User: The target is an ArsR/SmtB family transcription factor from Thermodesulfobacteriota.

Target sequence: MEQIDPNKLQKNAKKAAGLLKSMSHPSRLMVLCHLMNGECPVSVLNKAVPLSQSALSQHLASLRDAGLVETRRESQIIHYRLNSEAVADILQVLYRIYCKPKNEEELT

Starting nanobody, numbered sequentially like the target: EVQLQASGGGLVQAGGSLRLSCAASRSLRTIVRIGWYRQAPGKQRELVASIASDDETNYPDSVKGRFAISRDNAENTVYLQMNSLKPEDTAVYYCNTEGFLNKNFWGQGTQVTVSS

This is the structural model for those sequences.
């Protein structure tokens, strides 16, 4: 299995680019990072992310339309949760790059 | 929010072994680092093992070579294998997860007692 099918590579590149495009907004990255810690009602997300309620709703709708988050209804409360292992893996890499404590690198 | 269920503590004779388990209520893929800590009476809580999302492990010299941390993403469980136990290892052992944005979650402690 050493050869890469060019058509499969192009299809996968398009899929990956679509995922990255869906994530590429700072507000969406903040929402996704909060959802890494567990599912979350919209009201809790709105307190944690500095957005108007309408702007947050638009980003959540875009993430849901892209299949990166999904909802669960509990009575009158809508909970959002992460719905992508790929997003989780990408966020781990980005977190390690941008949010890793600088002191850890200096100590070793 | 993640719930952590630690188990496997008990009484063991010096030179013996124990395996601690920490089951998480959420995928380990969403957790930055998982650690085992211990606290003996009158002492500060100290790290004894940690494992990051990229499988990087860290151990203090006091347990290096004797303790091994591992994880099973399919079972959402982290293990601490403790070998060649000494009375000095007697403590309450806690598992901890470091989440994103400096969120940390702690499990209930499990007592490990090593008799001479």
């Amino acid at each position: 299995m050493e050869q890469i099918d060019p058509n499969k590579l192009q299809k996968n590149a398009k899929k990956a680019a679509g995922l990255l495009k869906s994530m590429s907004h700072p507000s969406r990255l903040m929402v996704l990072c909060h959802l890494m810690n567990g599912e979350c009602p919209v009201s809790v997300l709105n307190k944690a992310v500095p957005l108007s309620q309408s702007a947050l709703s638009q980003h959540l709708a875009s993430l849901r339309d892209a299949g990166l988050v999904e909802t669960r209804r509990e009575s009158q409360i809508i909970h959002y949760r992460l719905n992508s292992e790929a997003v989780a893996d990408i966020l781990q890499v980005l977190y390690r790059i941008y949010c890793k404590p600088k002191n850890e690198e200096e100590l070793t | 929010e993640v719930q952590l269920q630690a188990s496997g503590g008990g009484l063991v004779q010096a030179g013996g072994s124990l395996r601690l388990s920490c089951a998480a209520s959420r995928s380990l893929r969403t957790i930055v680092r998982i650690g085992w800590y211990r606290q003996a009476p009158g002492k500060q809580r100290e790290l004894v093992a940690s494992i990051a999302s990229d499988d990087e492990t860290n151990y203090p010299d006091s347990v290096k070579g004797r303790f091994a941390i591992s994880r099973d993403n399919a079972e959402n469980t982290v293990y601490l294998q403790m070998n060649s136990l000494k009375p000095e290892d007697t403590a309450v052992y806690y598992c901890n997860t470091e989440g994103f944005l400096n969120k940390n979650f702690w499990g209930q402690g499990t007592q490990v007692t090593v008799s001479s």

Advisor: All structures and outcomes here come from comparing computed models of the complex, and none is measured.

User: What does L101F do as a first step?

Advisor: L101F is predicted to bind better and becomes the running best. In the binder's CDR3, both leucine and phenylalanine rest against target Cys33 and His34, with a backbone hydrogen bond to Tyr95. Since the partners stay the same, the flat ring probably just fits them more fully. Elsewhere, binder Asp54 gains contact with target Arg96, while binder Arg26 loses touch with target Gly38.

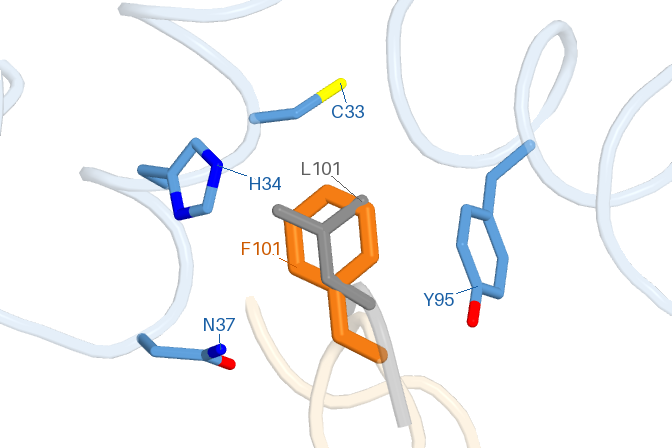
L101F beside target Cys33, His34, Asn37 and Tyr95, with the old side chain gray, the new one orange and target residues blue. Throughout, dashed lines are the polar contacts of just the one model drawn; the text counts only contacts that most of the models share.

User: What about adding I31F, D54Y, N58K and F105W together?

Advisor: The set is a predicted gain, and all four mutations join the running best. In CDR3, Trp105 reaches target Asn37, whereas Phe105 has no stable contact. In CDR2, Tyr54 gives up aspartate's salt bridge to target Arg96 but still lies against it, a pairing that often suits aromatic rings. Binder residue 31, in CDR1, keeps its backbone hydrogen bond to target Gln92, and residue 58, in CDR2, has no lasting contact either way. No single mutation can take the credit.

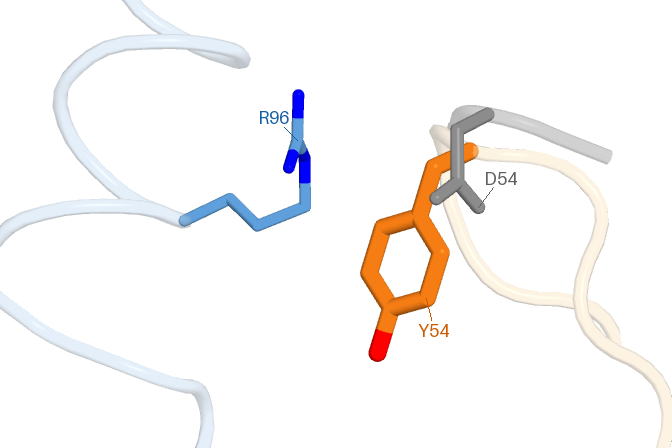
D54Y beside target Arg96.

User: How do F31R, S53I, F101W and K103R fare?

Advisor: They are strongly disfavored by the calculation, so the running best stands. Beforehand, binder Phe31 and Ser53 hydrogen-bond to target Gln92, Phe101 meets target Cys33 and His34, and Lys103 leans on target Asn37. The mutant cannot be placed reliably on the target, so there are no new contacts to show which change does the harm.

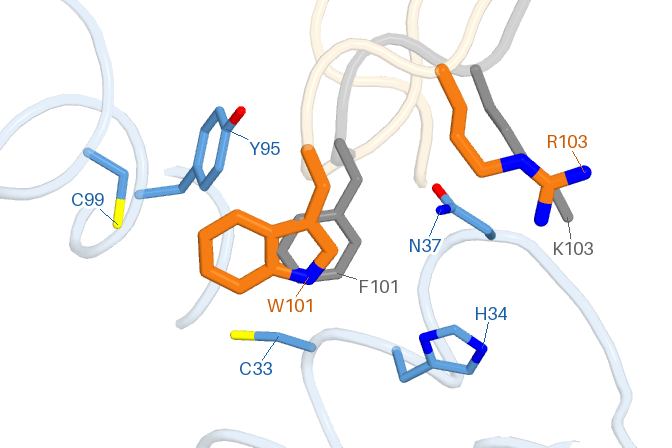
F101W and K103R with target Cys33, His34, Asn37, Tyr95 and Cys99.

User: And T30D on its own?

Advisor: T30D is a predicted loss and is not kept. Thr30, in CDR1, sits against target Met36, while aspartate only grazes Met36, Ala88 and Gln92. Threonine has a methyl group to offer the nonpolar methionine, and a charged carboxylate that prefers water is likely a poorer neighbor.

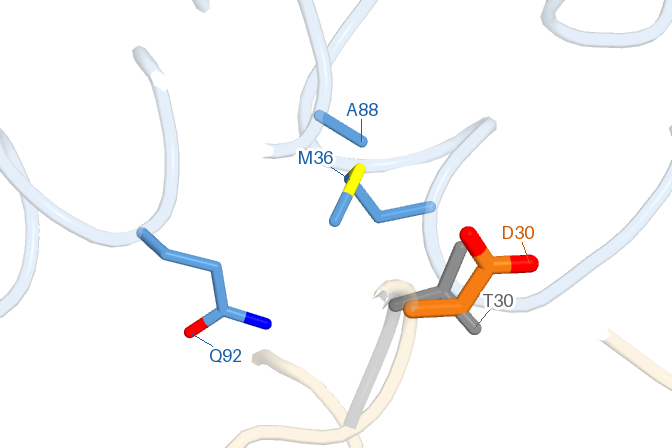
T30D near target Met36, Ala88 and Gln92.

User: What happens with R26N, F31V, K58R and F100I?

Advisor: This combination is predicted to bind far worse and is dropped. In the running best, Arg26 of CDR1 hydrogen-bonds to the backbone of target Met36 and Asn37, and Phe100 of CDR3 nestles among target Cys33, Met36, Leu91, Gln92 and Tyr95. Shrinking either could be costly, whereas binder Phe31 bonds through its backbone and Lys58 has no stable partner. That is only an inference, since the mutant has no trustworthy modelled position.

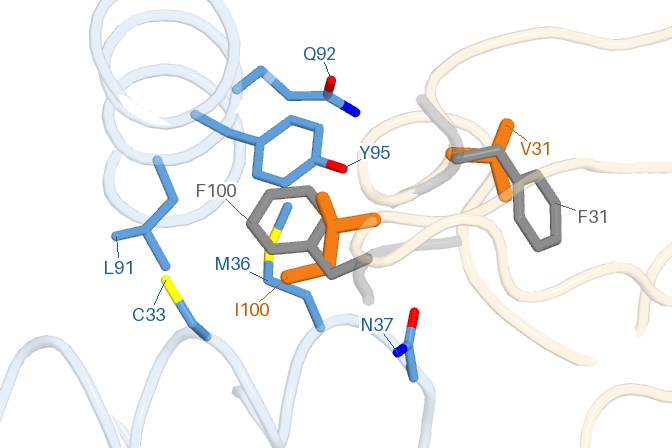
F100I and F31V with target Cys33, Met36, Asn37, Leu91, Gln92 and Tyr95.

User: What if F101L puts the leucine back?

Advisor: F101L is disfavored, and Phe101 stays. Leucine retains the contact with target His34 and the backbone hydrogen bond to Tyr95, but here it loses Cys33. This agrees with the first step and suggests that the ring covers this patch better.

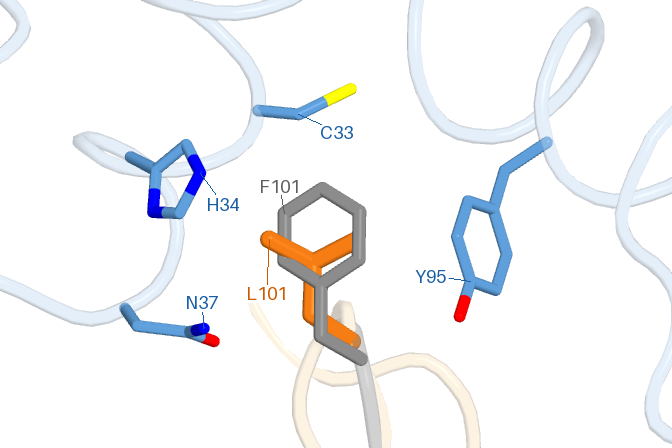
F101L beside target Cys33, His34, Asn37 and Tyr95.

User: And the same swap next door, F100L?

Advisor: F100L brings a large predicted loss and is rejected. Binder Phe100 fits among target Cys33, Met36, Leu91, Gln92 and Tyr95, and its backbone bonds to Asn37. With leucine, no convincing arrangement of the complex emerges. Because this mutation comes alone, it suggests that hydrophobicity is not enough and that the site depends on the ring's size and shape.

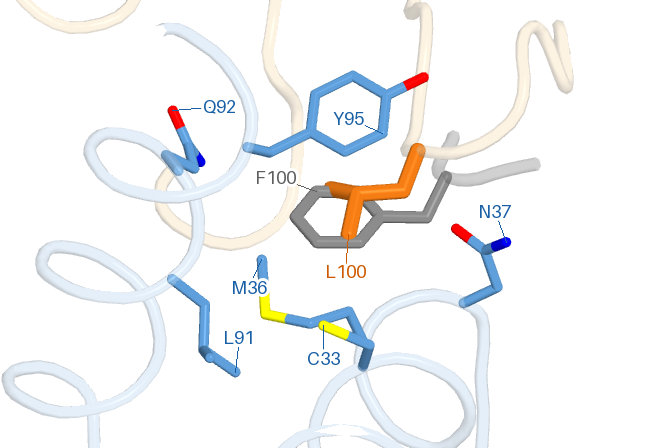
F100L among target Cys33, Met36, Asn37, Leu91, Gln92 and Tyr95.

User: What does S53N do?

Advisor: S53N leaves predicted binding about the same, and the running best keeps serine. Ser53, in CDR2, touches target Gln92 and hydrogen-bonds to it. Asparagine keeps the touch without the bond, so that bond appears to contribute little.

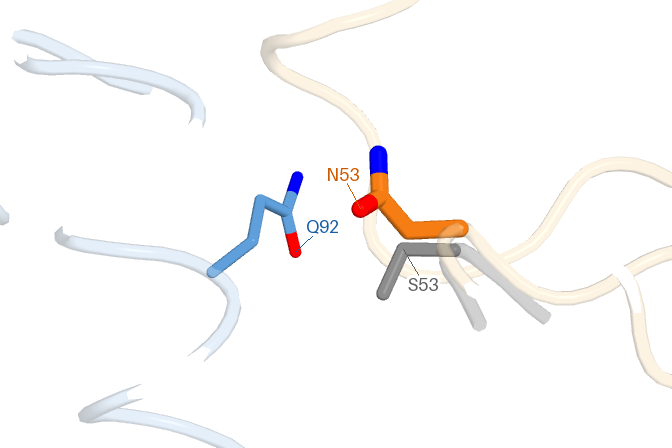
S53N beside target Gln92.

User: How about K103N?

Advisor: K103N is predicted to bind worse, so lysine remains. Both side chains at this CDR3 position lie against target Asn37, and the contacts do not explain the difference. Lysine's length or charge may matter.

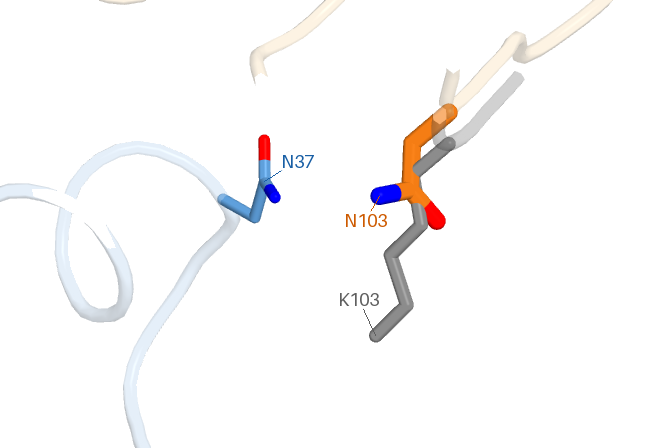
K103N beside target Asn37.

User: What comes of N102G?

Advisor: The calculation disfavors N102G, and it is set aside. Binder Asn102, in CDR3, only brushes target Tyr95, and glycine makes no consistent contact. So little is lost directly that the cause may lie in the loop itself, where a flexible glycine could loosen the neighboring Phe100 and Phe101.

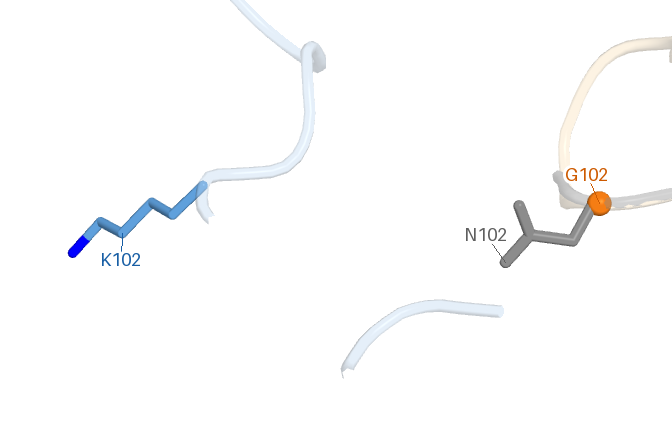
The binder's N102G with the target's Lys102.

User: Back at binder position 53, what does S53L give?

Advisor: S53L is essentially neutral in the prediction and is not adopted. Leucine loses serine's hydrogen bond to target Gln92 but lies against Gln92, Val93 and Arg96, and binder Glu56 gains a salt bridge to target Arg96. The changes may offset one another. Added contacts do not necessarily improve a design.

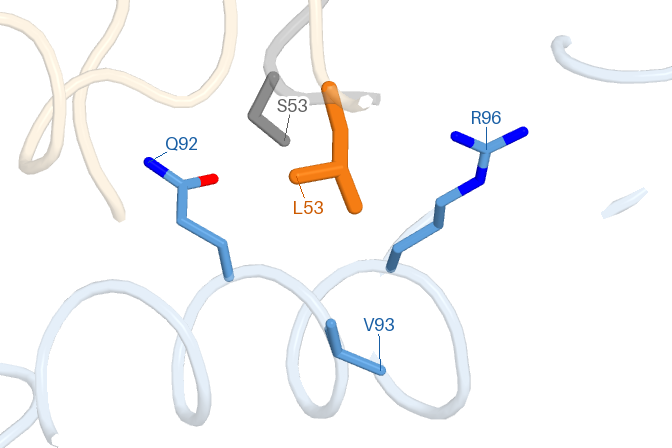
S53L with target Gln92, Val93 and Arg96.

User: And K103T?

Advisor: A predicted loss follows from K103T, leaving the running best unchanged. Threonine hydrogen-bonds to target Asn37, where lysine rests against it. The new bond apparently does not make up for the long, charged side chain.

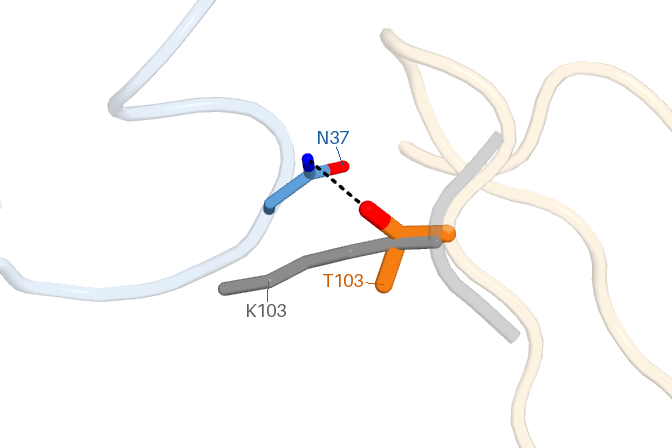
K103T beside target Asn37.

User: What about a step combining T30K, V32I, F101M and K103N?

Advisor: Together they are predicted to bind much worse, and none is carried forward. The original binder residues touch target Met36, Tyr95, the Cys33 and His34 pair, and Asn37, respectively. The mutant's placement is too uncertain to read contacts from. K103N is already unfavorable alone, but the larger loss cannot be divided among the four.

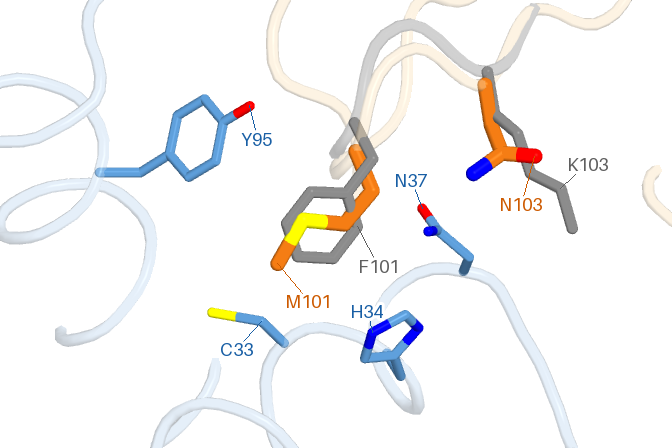
F101M and K103N with target Cys33, His34, Asn37 and Tyr95.

User: What does V32Y do?

Advisor: V32Y is favored by the calculation and enters the running best. Valine at this CDR1 position touches only target Tyr95. Tyrosine keeps that contact, extends to target Arg96 and Lys100, and hydrogen-bonds to target Glu105. Binder Phe101 also settles against Tyr95. Tyrosine plausibly suits this spot because its ring can lie along the long arginine and lysine side chains while its hydroxyl meets a polar partner.

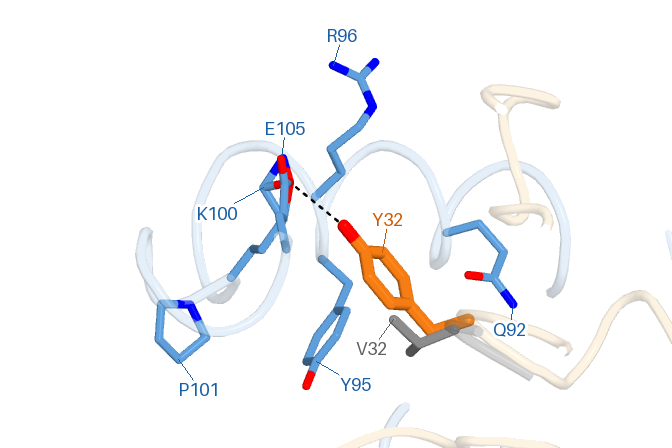
V32Y among target Gln92, Tyr95, Arg96, Lys100, Pro101 and Glu105.

User: How do R29K, S50R, Y59R and F100W turn out?

Advisor: They produce a large predicted loss and are discarded. Arg29, in CDR1, forms salt bridges with target Glu85 and Asp89, and binder Phe100 occupies its largely nonpolar site. Ser50 and Tyr59, in CDR2, have no regular contact with the target. Lysine might bridge the acids less well, or tryptophan might be too bulky, but without a dependable model of the mutant complex both remain guesses.

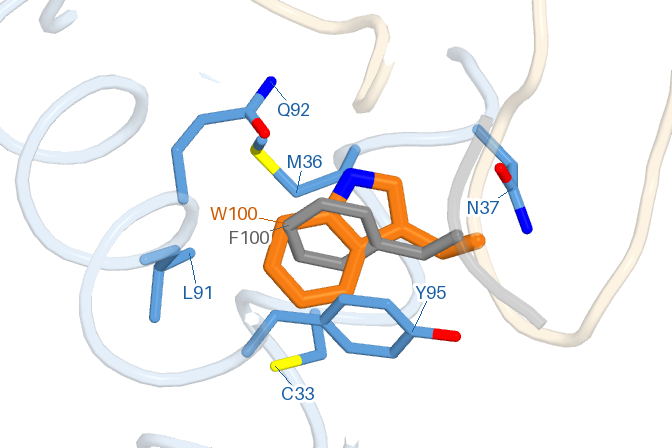
F100W among target Cys33, Met36, Asn37, Leu91, Gln92 and Tyr95.

User: And S50R with G99P, F101Y and N102G?

Advisor: That group is heavily disfavored, and the running best holds. Binder Gly99 and Asn102 only skim the target, but they flank Phe100 and Phe101, the latter now touching target Cys33, His34 and Tyr95. The mutant finds no clear docking position. Proline and glycine could reshape CDR3, and N102G is a loss alone, though effects from F101Y or S50R cannot be excluded.

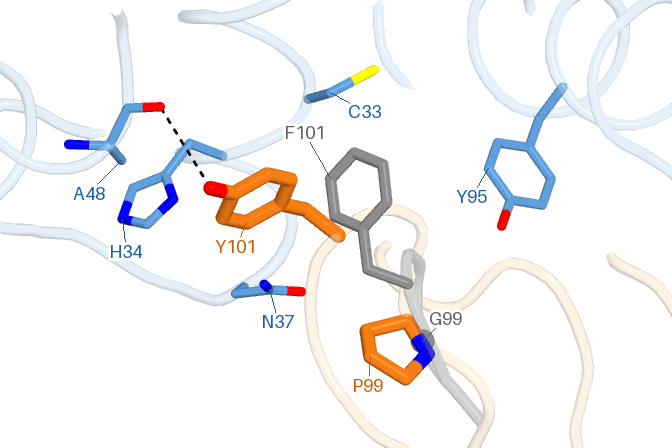
F101Y and G99P with target Cys33, His34, Asn37, Ala48 and Tyr95.

User: What is the effect of K103S?

Advisor: K103S is predicted to bind far worse, so Lys103 is retained. Like threonine, serine exchanges lysine's close contact with target Asn37 for a hydrogen bond. Asparagine, threonine and serine are all shorter than lysine and uncharged, and the smallest fares worst. This suggests that reach, charge or both matter more here than a hydrogen bond.

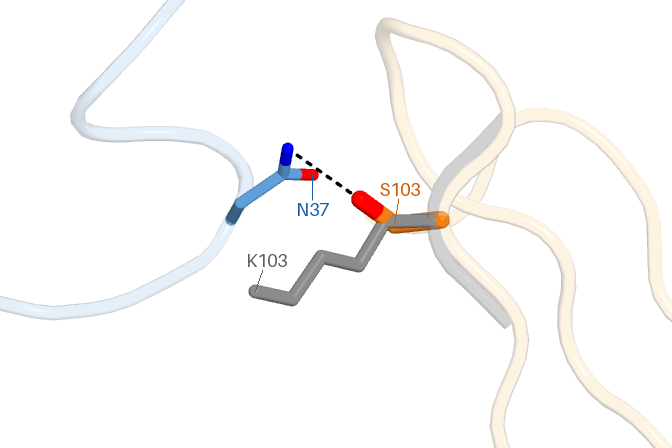
K103S beside target Asn37.

User: Which design is best overall?

Advisor: It is the one carrying I31F, V32Y, D54Y, N58K, L101F and F105W. It is predicted to bind far better than the start, although confidence in its modelled interface is only moderate.

Final sequence: EVQLQASGGGLVQAGGSLRLSCAASRSLRTFYRIGWYRQAPGKQRELVASIASYDETKYPDSVKGRFAISRDNAENTVYLQMNSLKPEDTAVYYCNTEGFFNKNWWGQGTQVTVSS

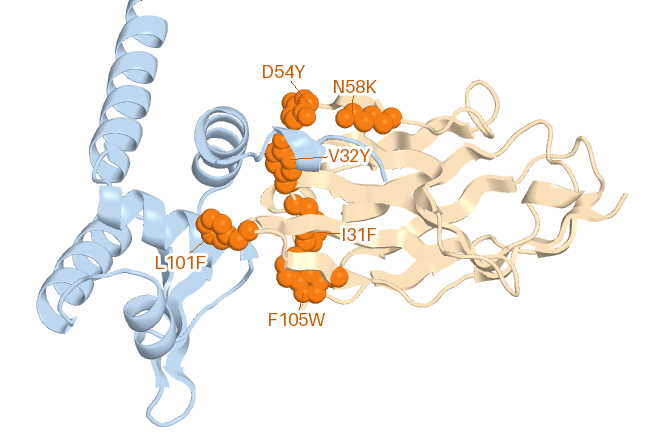
The whole final complex, with the target pale blue, the binder pale orange and side chains that differ from the start as orange spheres.

User: What does this target want from a binder?

Advisor: The predictions favor aromatic side chains against the target's helices, around Cys33 to Asn37 and Leu91 to Arg96. The clearest cases are binder Phe100 and Phe101, each preferred to leucine, and Tyr32, which spans target Tyr95, Arg96, Lys100 and Glu105. They also favor the binder's long Lys103 against target Asn37, Thr30 against target Met36, and asparagine over glycine at binder position 102.

Binder Arg26 and Arg29 supply modelled hydrogen bonds and salt bridges, while Tyr54 and Trp105 meet target Arg96 and Asn37, but none of these is tested alone. Binder position 53 is tolerant, accepting serine, asparagine or leucine about equally.

In the binder, the predictions argue against leucine at 100 or 101, aspartate at 30, glycine at 102 and short polar residues at 103. Combined changes that replace Phe100 or Phe101 also call for caution, since every one tried brings a large predicted loss.